A minibinder against thioredoxin, step by step

The target is thioredoxin from a cyanobacterium, a small protein that many cells use for redox chemistry.
Target sequence: MVLSVNEHTFKQAVLEADGLVLVSFGTPWCGPCRILSKYLNRIDEDATHQMKVVQVNADENFKLAHDYRLKQIPTLILFDQGEVIQRIETFESRTLIREQLQAILEQVPHSA
The binder is a minibinder of 70 residues, and this is the starting template.
Starting binder sequence: PPEIDPEEFLKDPENRKKFAEKLAEYLREKGSDPSVVKEELSKEDNEEFIELILIVLRRSSQKIIHEVLQ

Co-folded model of the target and the binder:
């Protein structure tokens, strides 16, 4: 299960993390968000990826949505050592979702 | 009950004030800090923040919509 993060835990879970954190901004009722969540759960369960995955419910965390200037839901933001290194805002199809996540995973270190 | 279009509702500045108060109450109930909502909606030029609200509300549950637009 992907860890849920809010404005009170975001700094500790994301900004102070020592490596890669993939943050998913969404809501539980959004169709594309549900599709994305299934892929993110698989990624989170795969222990070979050196990447933490968390989710933020935007309708309860407007401060975070505002701070990161969200232009659409869902939005993925990849952090490395607390710095934003990539944003993904296009989730038009299941195929595109998979391709974009695979591209992120190609940037992720693997356990030796 | 009649459905409210958030975009039309938020065109009226008086409705923005009512909305800010109700959303702030909702956020406090959820343990979230309402200050960003109150601060941004009090500005004369708040169109960017209104767009953010609409983006989120269109993806939100009907419960939240009922609580913040009624």
């Amino acid at each position: 299960m992907v860890l849920s993060v809010n404005e009170h835990t975001f700094k500790q879970a994301v900004l102070e993390a020592d490596g890669l954190v993939l943050v998913s901004f969404g809501t539980p009722w959004c169709g594309p968000c549900r599709i994305l969540s299934k892929y993110l759960n698989r990624i989170d369960e795969d222990a070979t990826h050196q990447m933490k995955v968390v989710q933020v419910n935007a309708d309860e965390n407007f401060k975070l949505a505002h701070d990161y200037r969200l232009k659409q839901i869902p939005t993925l933001i990849l952090f490395d050592q607390g710095e934003v290194i990539q944003r993904i805002e296009t989730f038009e199809s299941r195929t595109l979702i998979r391709e974009q996540l695979q591209a992120i995973l190609e940037q992720v270190p693997h356990s030796a | 009950p009649p459905e409210i279009d958030p975009e039309e509702f938020l065109k009226d500045p008086e409705n923005r004030k009512k909305f800010a108060e109700k959303l702030a109450e909702y956020l406090r109930e959820k343990g979230s800090d309402p200050s960003v909502v109150k601060e941004e909606l009090s500005k004369e030029d708040n169109e960017e923040f209104i767009e953010l609200i609409l983006i989120v509300l269109r993806r939100s549950s009907q419960k939240i919509i009922h609580e913040v637009l009624q």
Every structure and every binding outcome here is computed, not measured, and any of them could be wrong.

Applied to the template, aspartate 33 to tyrosine is predicted to disfavor binding, and by a large margin. Asp33 sits in the loop between the binder's second and third helices, where its backbone hydrogen-bonds to the target's Glu7. With tyrosine there, the model no longer settles on a trustworthy arrangement, so there are no new contacts to read. A likely reason is size: a bulky aromatic ring may not fit in this tight stretch of loop. The template stays as it was.

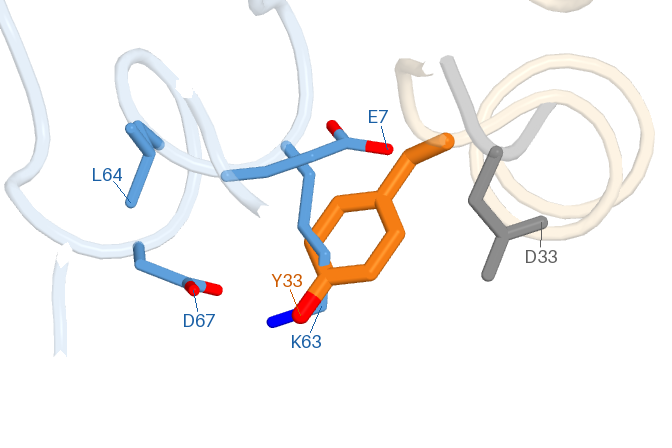
Aspartate 33 to tyrosine, laid onto the earlier design's pose, with the old side chain in gray, the new one in orange and the target's Glu7, Lys63, Leu64 and Asp67 in blue. Here and below, any dashes link polar atoms that lie close in one sampled model; the text goes by what most predictions agree on, which may be fewer bonds.

Carrying glycine 31 to threonine, the binder is predicted to bind far worse than the template. Gly31 lies in the same loop, and its backbone hydrogen-bonds to the target's His8. Once again the variant gives no dependable pose, so we can't say which contacts survive. Glycine has no side chain and bends more freely than any other residue, and the loop probably relies on that. The template is unchanged.

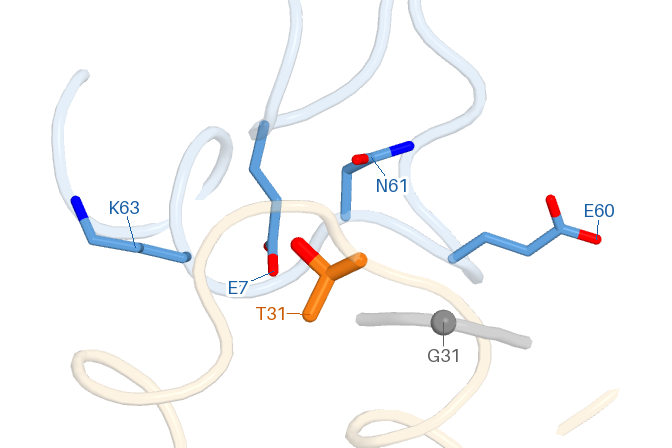
Glycine 31 to threonine, laid onto the earlier design's pose, near the target's Glu7, Glu60, Asn61 and Lys63.

Applied to this binder, isoleucine 64 to arginine is predicted to be detrimental to binding the target. Ile64 is near the end of helix 4, resting against the target's Asp59. The arginine makes a salt bridge with Asp59 and also reaches the target's Trp29, which looks like a gain on paper. Elsewhere, though, the binder's Leu27 lets go of the target's Phe62, and the hydrogen bonds from Arg59 to Thr27 and from Ser60 to Asp59 disappear. Perhaps the new charge pair costs more in the surrounding contacts than it returns. We keep the template.

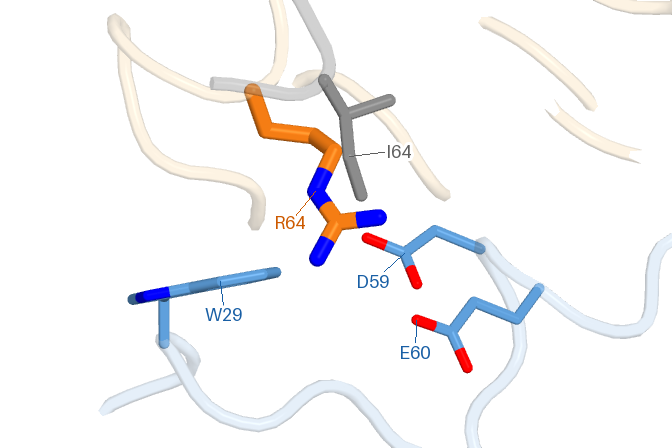
Isoleucine 64 to arginine, with the target's Trp29, Asp59 and Glu60.

Relative to the template, isoleucine 55 to tyrosine is not predicted to alter the association with the target appreciably. Ile55 is in the middle of helix 4, against the target's Lys71 and Gln72. The tyrosine stays on Gln72, gives up Lys71, and hydrogen-bonds to the backbone of Ile73. Tyrosine is both greasy and polar, so it can plausibly trade one kind of contact for the other at no net cost. With no predicted gain, the template stands.

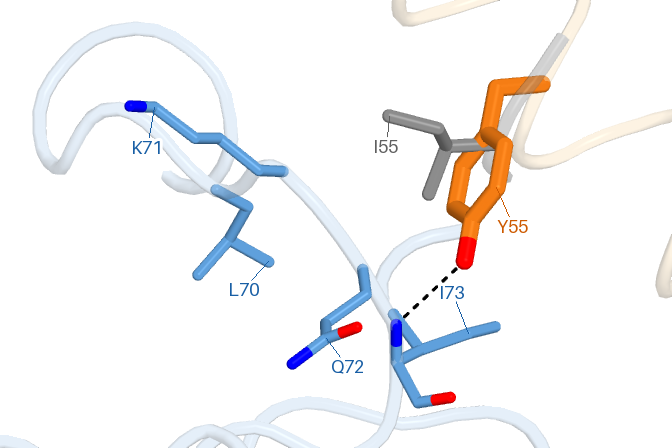
Isoleucine 55 to tyrosine, with the target's Leu70, Lys71, Gln72 and Ile73.

It is through leucine 23 to histidine that the binder is modified next, and its predicted affinity for the target falls. Leu23, on helix 2, lies against the target's Phe62. The histidine still touches that ring, so the contact is kept in name. What changes is its character: a polar side chain is probably a poorer partner for a greasy aromatic surface than leucine is. Some neighboring contacts shift as well, with Arg59 losing its hold on Thr27 and Cys30 of the target. The template keeps its leucine.

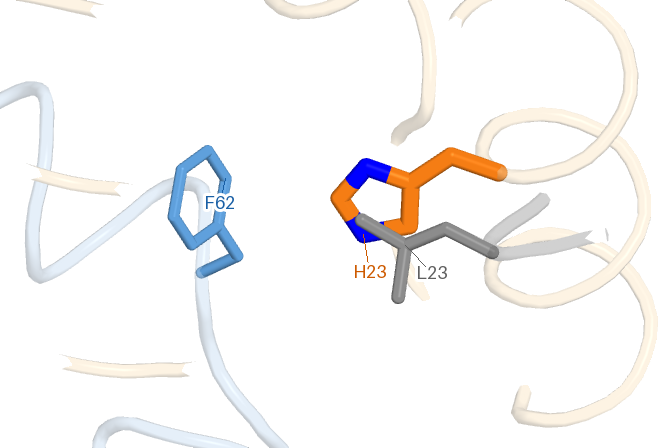
Leucine 23 to histidine, beside the target's Phe62.

The next entry is a variant with three changes: leucine 23 to aspartate, glycine 31 to tyrosine and serine 60 to tyrosine. The verdict is a prediction of strongly destabilizing for binding. In the template, Leu23 covers the target's Phe62, Gly31 offers its backbone to His8, and Ser60, on helix 4, hydrogen-bonds to Asp59. The model finds no reliable placement for the triple variant. A charge facing Phe62 is an unfavorable match and may contribute, but the three mutations came together and the blame can't be divided. The template is retained.

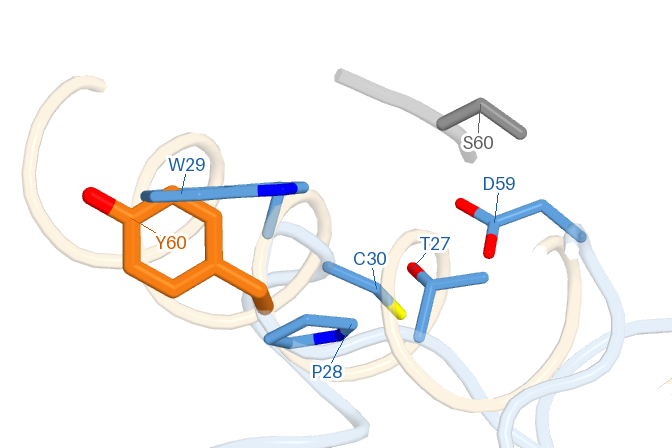
Serine 60 to tyrosine, laid onto the earlier design's pose, near the target's Thr27, Pro28, Trp29, Cys30 and Asp59.

Applied to the template, leucine 52 to glutamine is predicted to favor binding. Leu52 sits on helix 4 and makes greasy contact with the target's Ala65, His66 and Leu70. The glutamine touches Phe62 and His66, and it adds hydrogen bonds to His66 and to the backbone of Leu70. This patch of the target mixes greasy and polar groups, so a side chain that can both pack and hydrogen-bond probably suits it better than a purely greasy one. The variant with Gln52 becomes the new template.

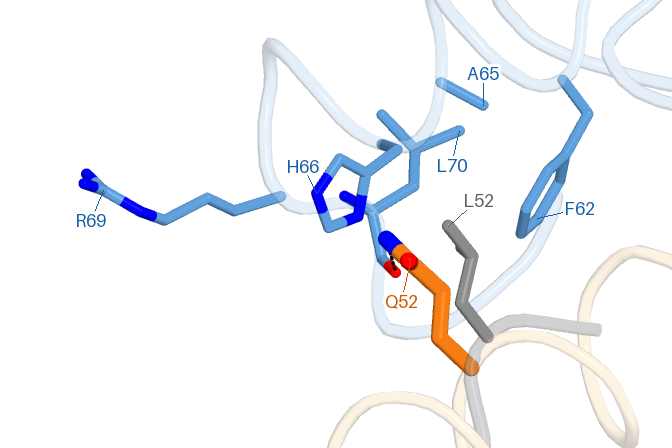
Leucine 52 to glutamine, with the target's Phe62, Ala65, His66, Arg69 and Leu70.

Carrying valine 36 to phenylalanine and glutamate 47 to lysine, the binder is predicted to bind better than the template. Val36 is on helix 3, against the target's Lys63 and His66. The phenylalanine keeps both and reaches Phe62 too. Residue 47, at the start of helix 4, has no lasting contact with the target before or after. The larger aromatic surface at 36 is the natural explanation, but no step tests the two mutations apart, so the credit stays shared. Both enter the template.

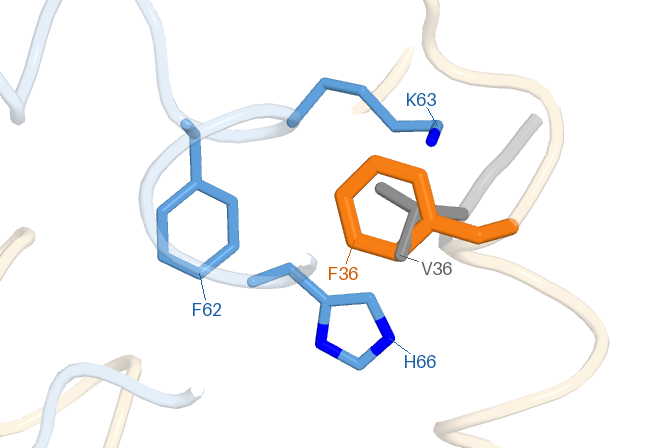
Valine 36 to phenylalanine, with the target's Phe62, Lys63 and His66.

Applied to this binder, leucine 57 to phenylalanine is predicted to be detrimental to binding the target. Leu57, on helix 4, touches the target's Asp59 and Phe62, and the phenylalanine touches the same two. Around it, Tyr26 loses its hydrogen bond to Asp59 and Leu27 loses Phe62, while Val56 picks up Leu70 and Ile73. The larger ring may have pushed its neighbors into a less favorable arrangement, though the contacts alone don't settle it. Leucine remains in the template.

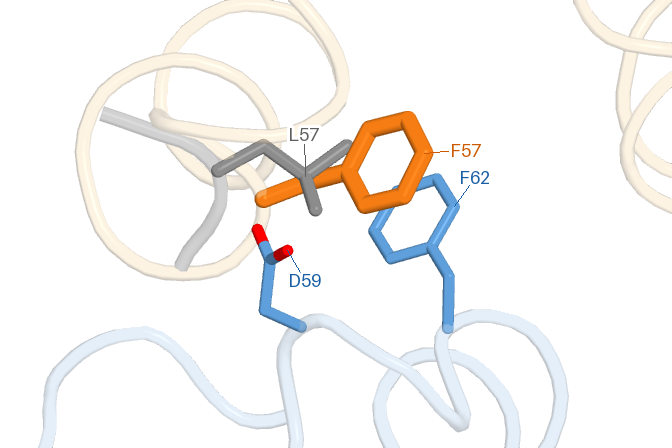
Leucine 57 to phenylalanine, with the target's Asp59 and Phe62.

Relative to the template, serine 32 to glutamine together with arginine 59 to proline is predicted to weaken the association with the target severely. Ser32, in the loop, hydrogen-bonds to the backbone of the target's Lys63, and Arg59, on helix 4, lies against Trp29. The glutamine actually makes more contacts than the serine did, reaching Glu7, Asn61 and the backbones of Glu60, Phe62 and Lys63. The proline still touches Trp29. Proline tends to disrupt helices, so it is a reasonable suspect, but the pair was never separated. The template goes on without either.

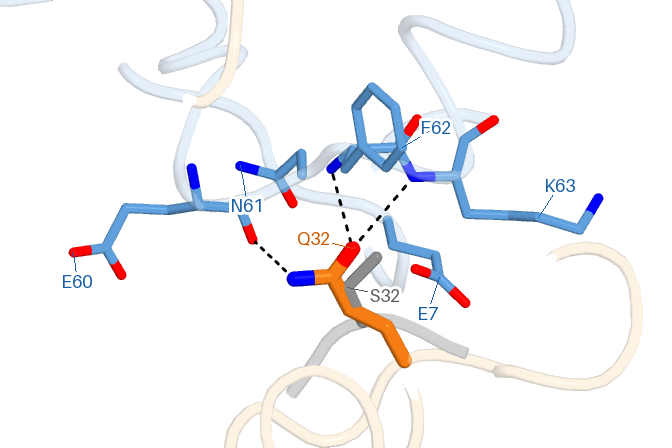
Serine 32 to glutamine, with the target's Glu7, Glu60, Asn61, Phe62 and Lys63.

It is through proline 1 to glycine, proline 6 to valine and alanine 24 to valine that the binder is modified here, and its predicted affinity for the target rises. Residue 1 is at the chain's start, residue 6 in helix 1 and residue 24 in helix 2. None of them has a lasting contact with the target, before or after. The interface therefore doesn't explain the gain; an effect on the binder's own fold is possible, but nothing here shows it. All three mutations join the template.

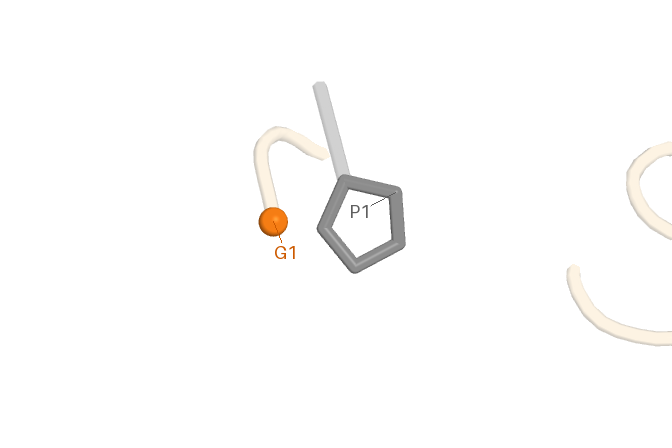
Proline 1 to glycine, with no target residue close enough to be drawn.

Another entry, another variant. The change is serine 60 to asparagine, and the verdict is predicted to be destabilizing for binding. Ser60 hydrogen-bonds to the target's Asp59, and the asparagine does the same. The one recorded loss is next door, where Arg58 no longer rests on Trp29. Asparagine is larger than serine, so crowding may be the problem even though the hydrogen bond survives. Serine stays in the template.

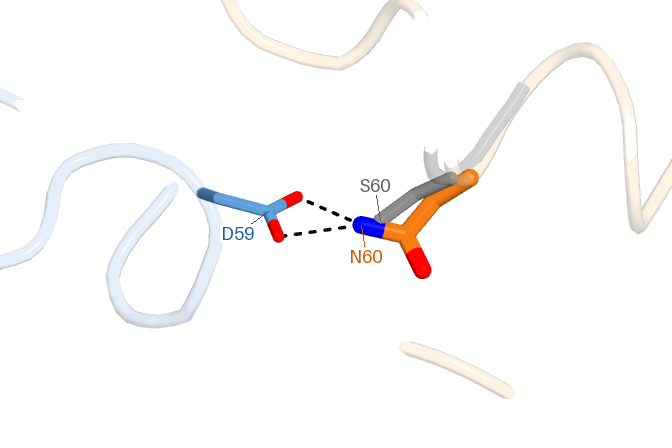
Serine 60 to asparagine, beside the target's Asp59.

Applied to the template, aspartate 33 to glutamate, isoleucine 55 to valine and arginine 59 to glutamate are together predicted to be about binding-neutral. Glu33 keeps the backbone hydrogen bond to the target's Glu7 and the contact with Lys63. Val55 still covers Lys71 and Gln72, and Glu59 still lies against Trp29. Only Arg58 loses its contact with Trp29. The first two swaps preserve charge or greasiness, which fits a quiet result, although opposing effects could also be cancelling. The template doesn't change.

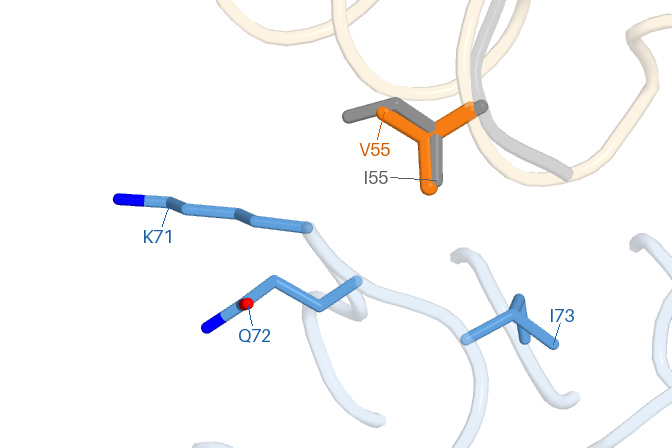
Isoleucine 55 to valine, with the target's Lys71, Gln72 and Ile73.

Carrying glutamate 40 to glycine, arginine 58 to lysine and serine 60 to tyrosine, the binder is predicted to bind far worse than the template. Glu40, on helix 3, hydrogen-bonds to the target's His66, and glycine has no side chain to replace that. Lys58 loses the contact Arg58 had with Trp29. Tyr60 rests on Asp59 but no longer hydrogen-bonds to it. Three contacts are lost or diminished at once, which plausibly adds up, but no single mutation can be singled out. The template holds.

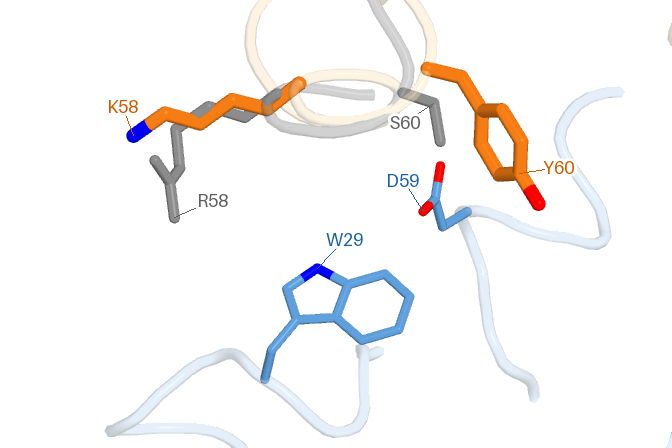
Serine 60 to tyrosine and arginine 58 to lysine, with the target's Trp29 and Asp59.

Applied to this binder, phenylalanine 36 to tyrosine is predicted to be roughly neutral for binding the target. The ring keeps its contacts with the target's Phe62, Lys63 and His66, and the tyrosine adds a hydrogen bond to the backbone of Lys63. That extra bond brings no predicted benefit, perhaps because a polar group gives up contact with water to make it. Phenylalanine stays in the template.

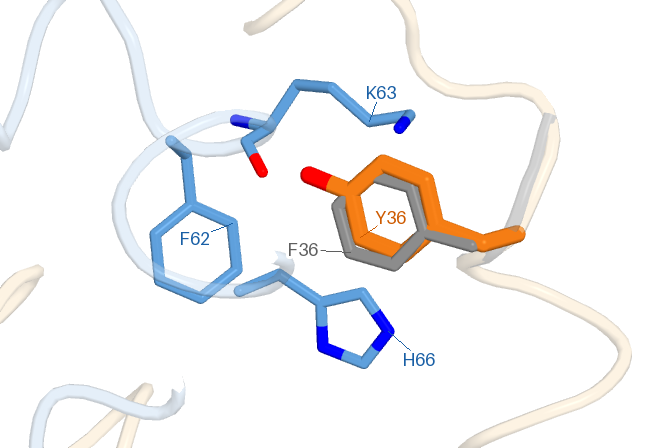
Phenylalanine 36 to tyrosine, with the target's Phe62, Lys63 and His66.

Relative to the template, aspartate 33 to glutamine is not predicted to alter the association with the target noticeably. Asp33 places a negative charge close to the target's Glu7, also negative, so removing it might look attractive. The glutamine keeps the backbone hydrogen bond to Glu7 and rests on that residue, but gives up Lys63. Losing a positively charged neighbor may offset the relief from the negative one. The template keeps its aspartate.

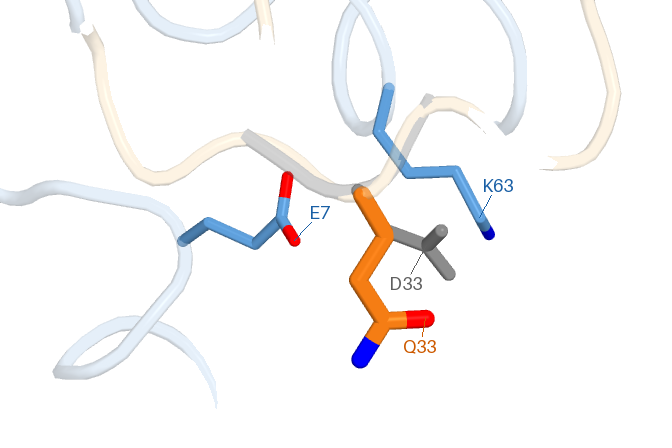
Aspartate 33 to glutamine, with the target's Glu7 and Lys63.

It is through tyrosine 26 to lysine, lysine 30 to arginine and serine 32 to threonine that the binder is modified, and its predicted affinity for the target holds about steady. Lys26 loses the hydrogen bond Tyr26 made to the target's Asp59. Arg30 stays on Glu60 and gains a backbone hydrogen bond to His8, while Thr32 keeps its hydrogen bond to Glu7. Arginine for lysine and threonine for serine are conservative swaps, so gains and losses may simply balance. The template is left alone.

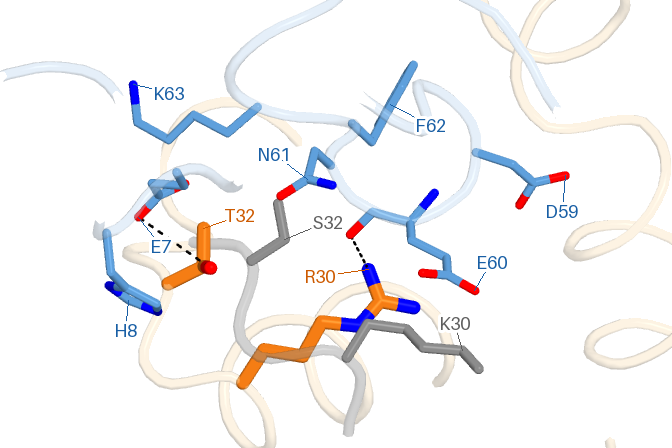
Serine 32 to threonine and lysine 30 to arginine, with the target's Glu7, His8, Asp59, Glu60, Asn61, Phe62 and Lys63.

That was the last step, so the best design is the template set by the proline 1, proline 6 and alanine 24 mutations, which also carries Gln52, Phe36 and Lys47. It is predicted to bind far better than the starting binder.
Final binder sequence: GPEIDVEEFLKDPENRKKFAEKLVEYLREKGSDPSFVKEELSKEDNKEFIEQILIVLRRSSQKIIHEVLQ

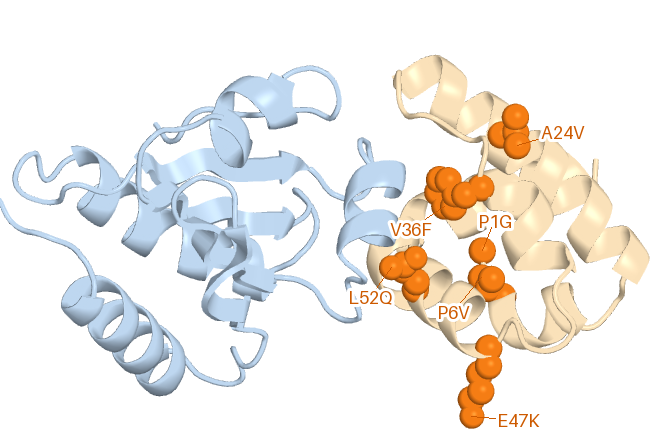
The whole final complex, with the target in pale blue, the binder in pale orange and the side chains that differ from the start as orange spheres.

So what does this target want from a binder? The predictions center on the target's Phe62 and His66. Around Phe62 they favor greasy side chains of the right size: leucine at 23 over histidine, leucine at 57 over phenylalanine, and an aromatic ring at 36, where phenylalanine and tyrosine do about equally well. The gain over valine at 36 came along with the change at 47. Near His66, they favor glutamine over leucine at 52, and glutamate at 40 makes a hydrogen bond that seems worth keeping.

In the loop that meets Glu7 and His8, the predictions favor glycine at 31 and a modest polar residue at 33, where aspartate and glutamine are interchangeable and tyrosine is strongly disfavored. Beside Asp59, they favor a small serine at 60; asparagine does worse, and tyrosine appears only in combinations that fail badly. Position 55 is forgiving, taking isoleucine or tyrosine, and probably valine.

What to avoid, on these predictions, is bulk in the loop or at 60, polar groups against Phe62 from position 23, and arginine at 64, even though it gains a salt bridge. Proline within helix 4 is suspect but untested alone. Counting contacts isn't enough, either: some variants keep or add them and are still predicted to bind worse, and one gain came from residues that never touch the target.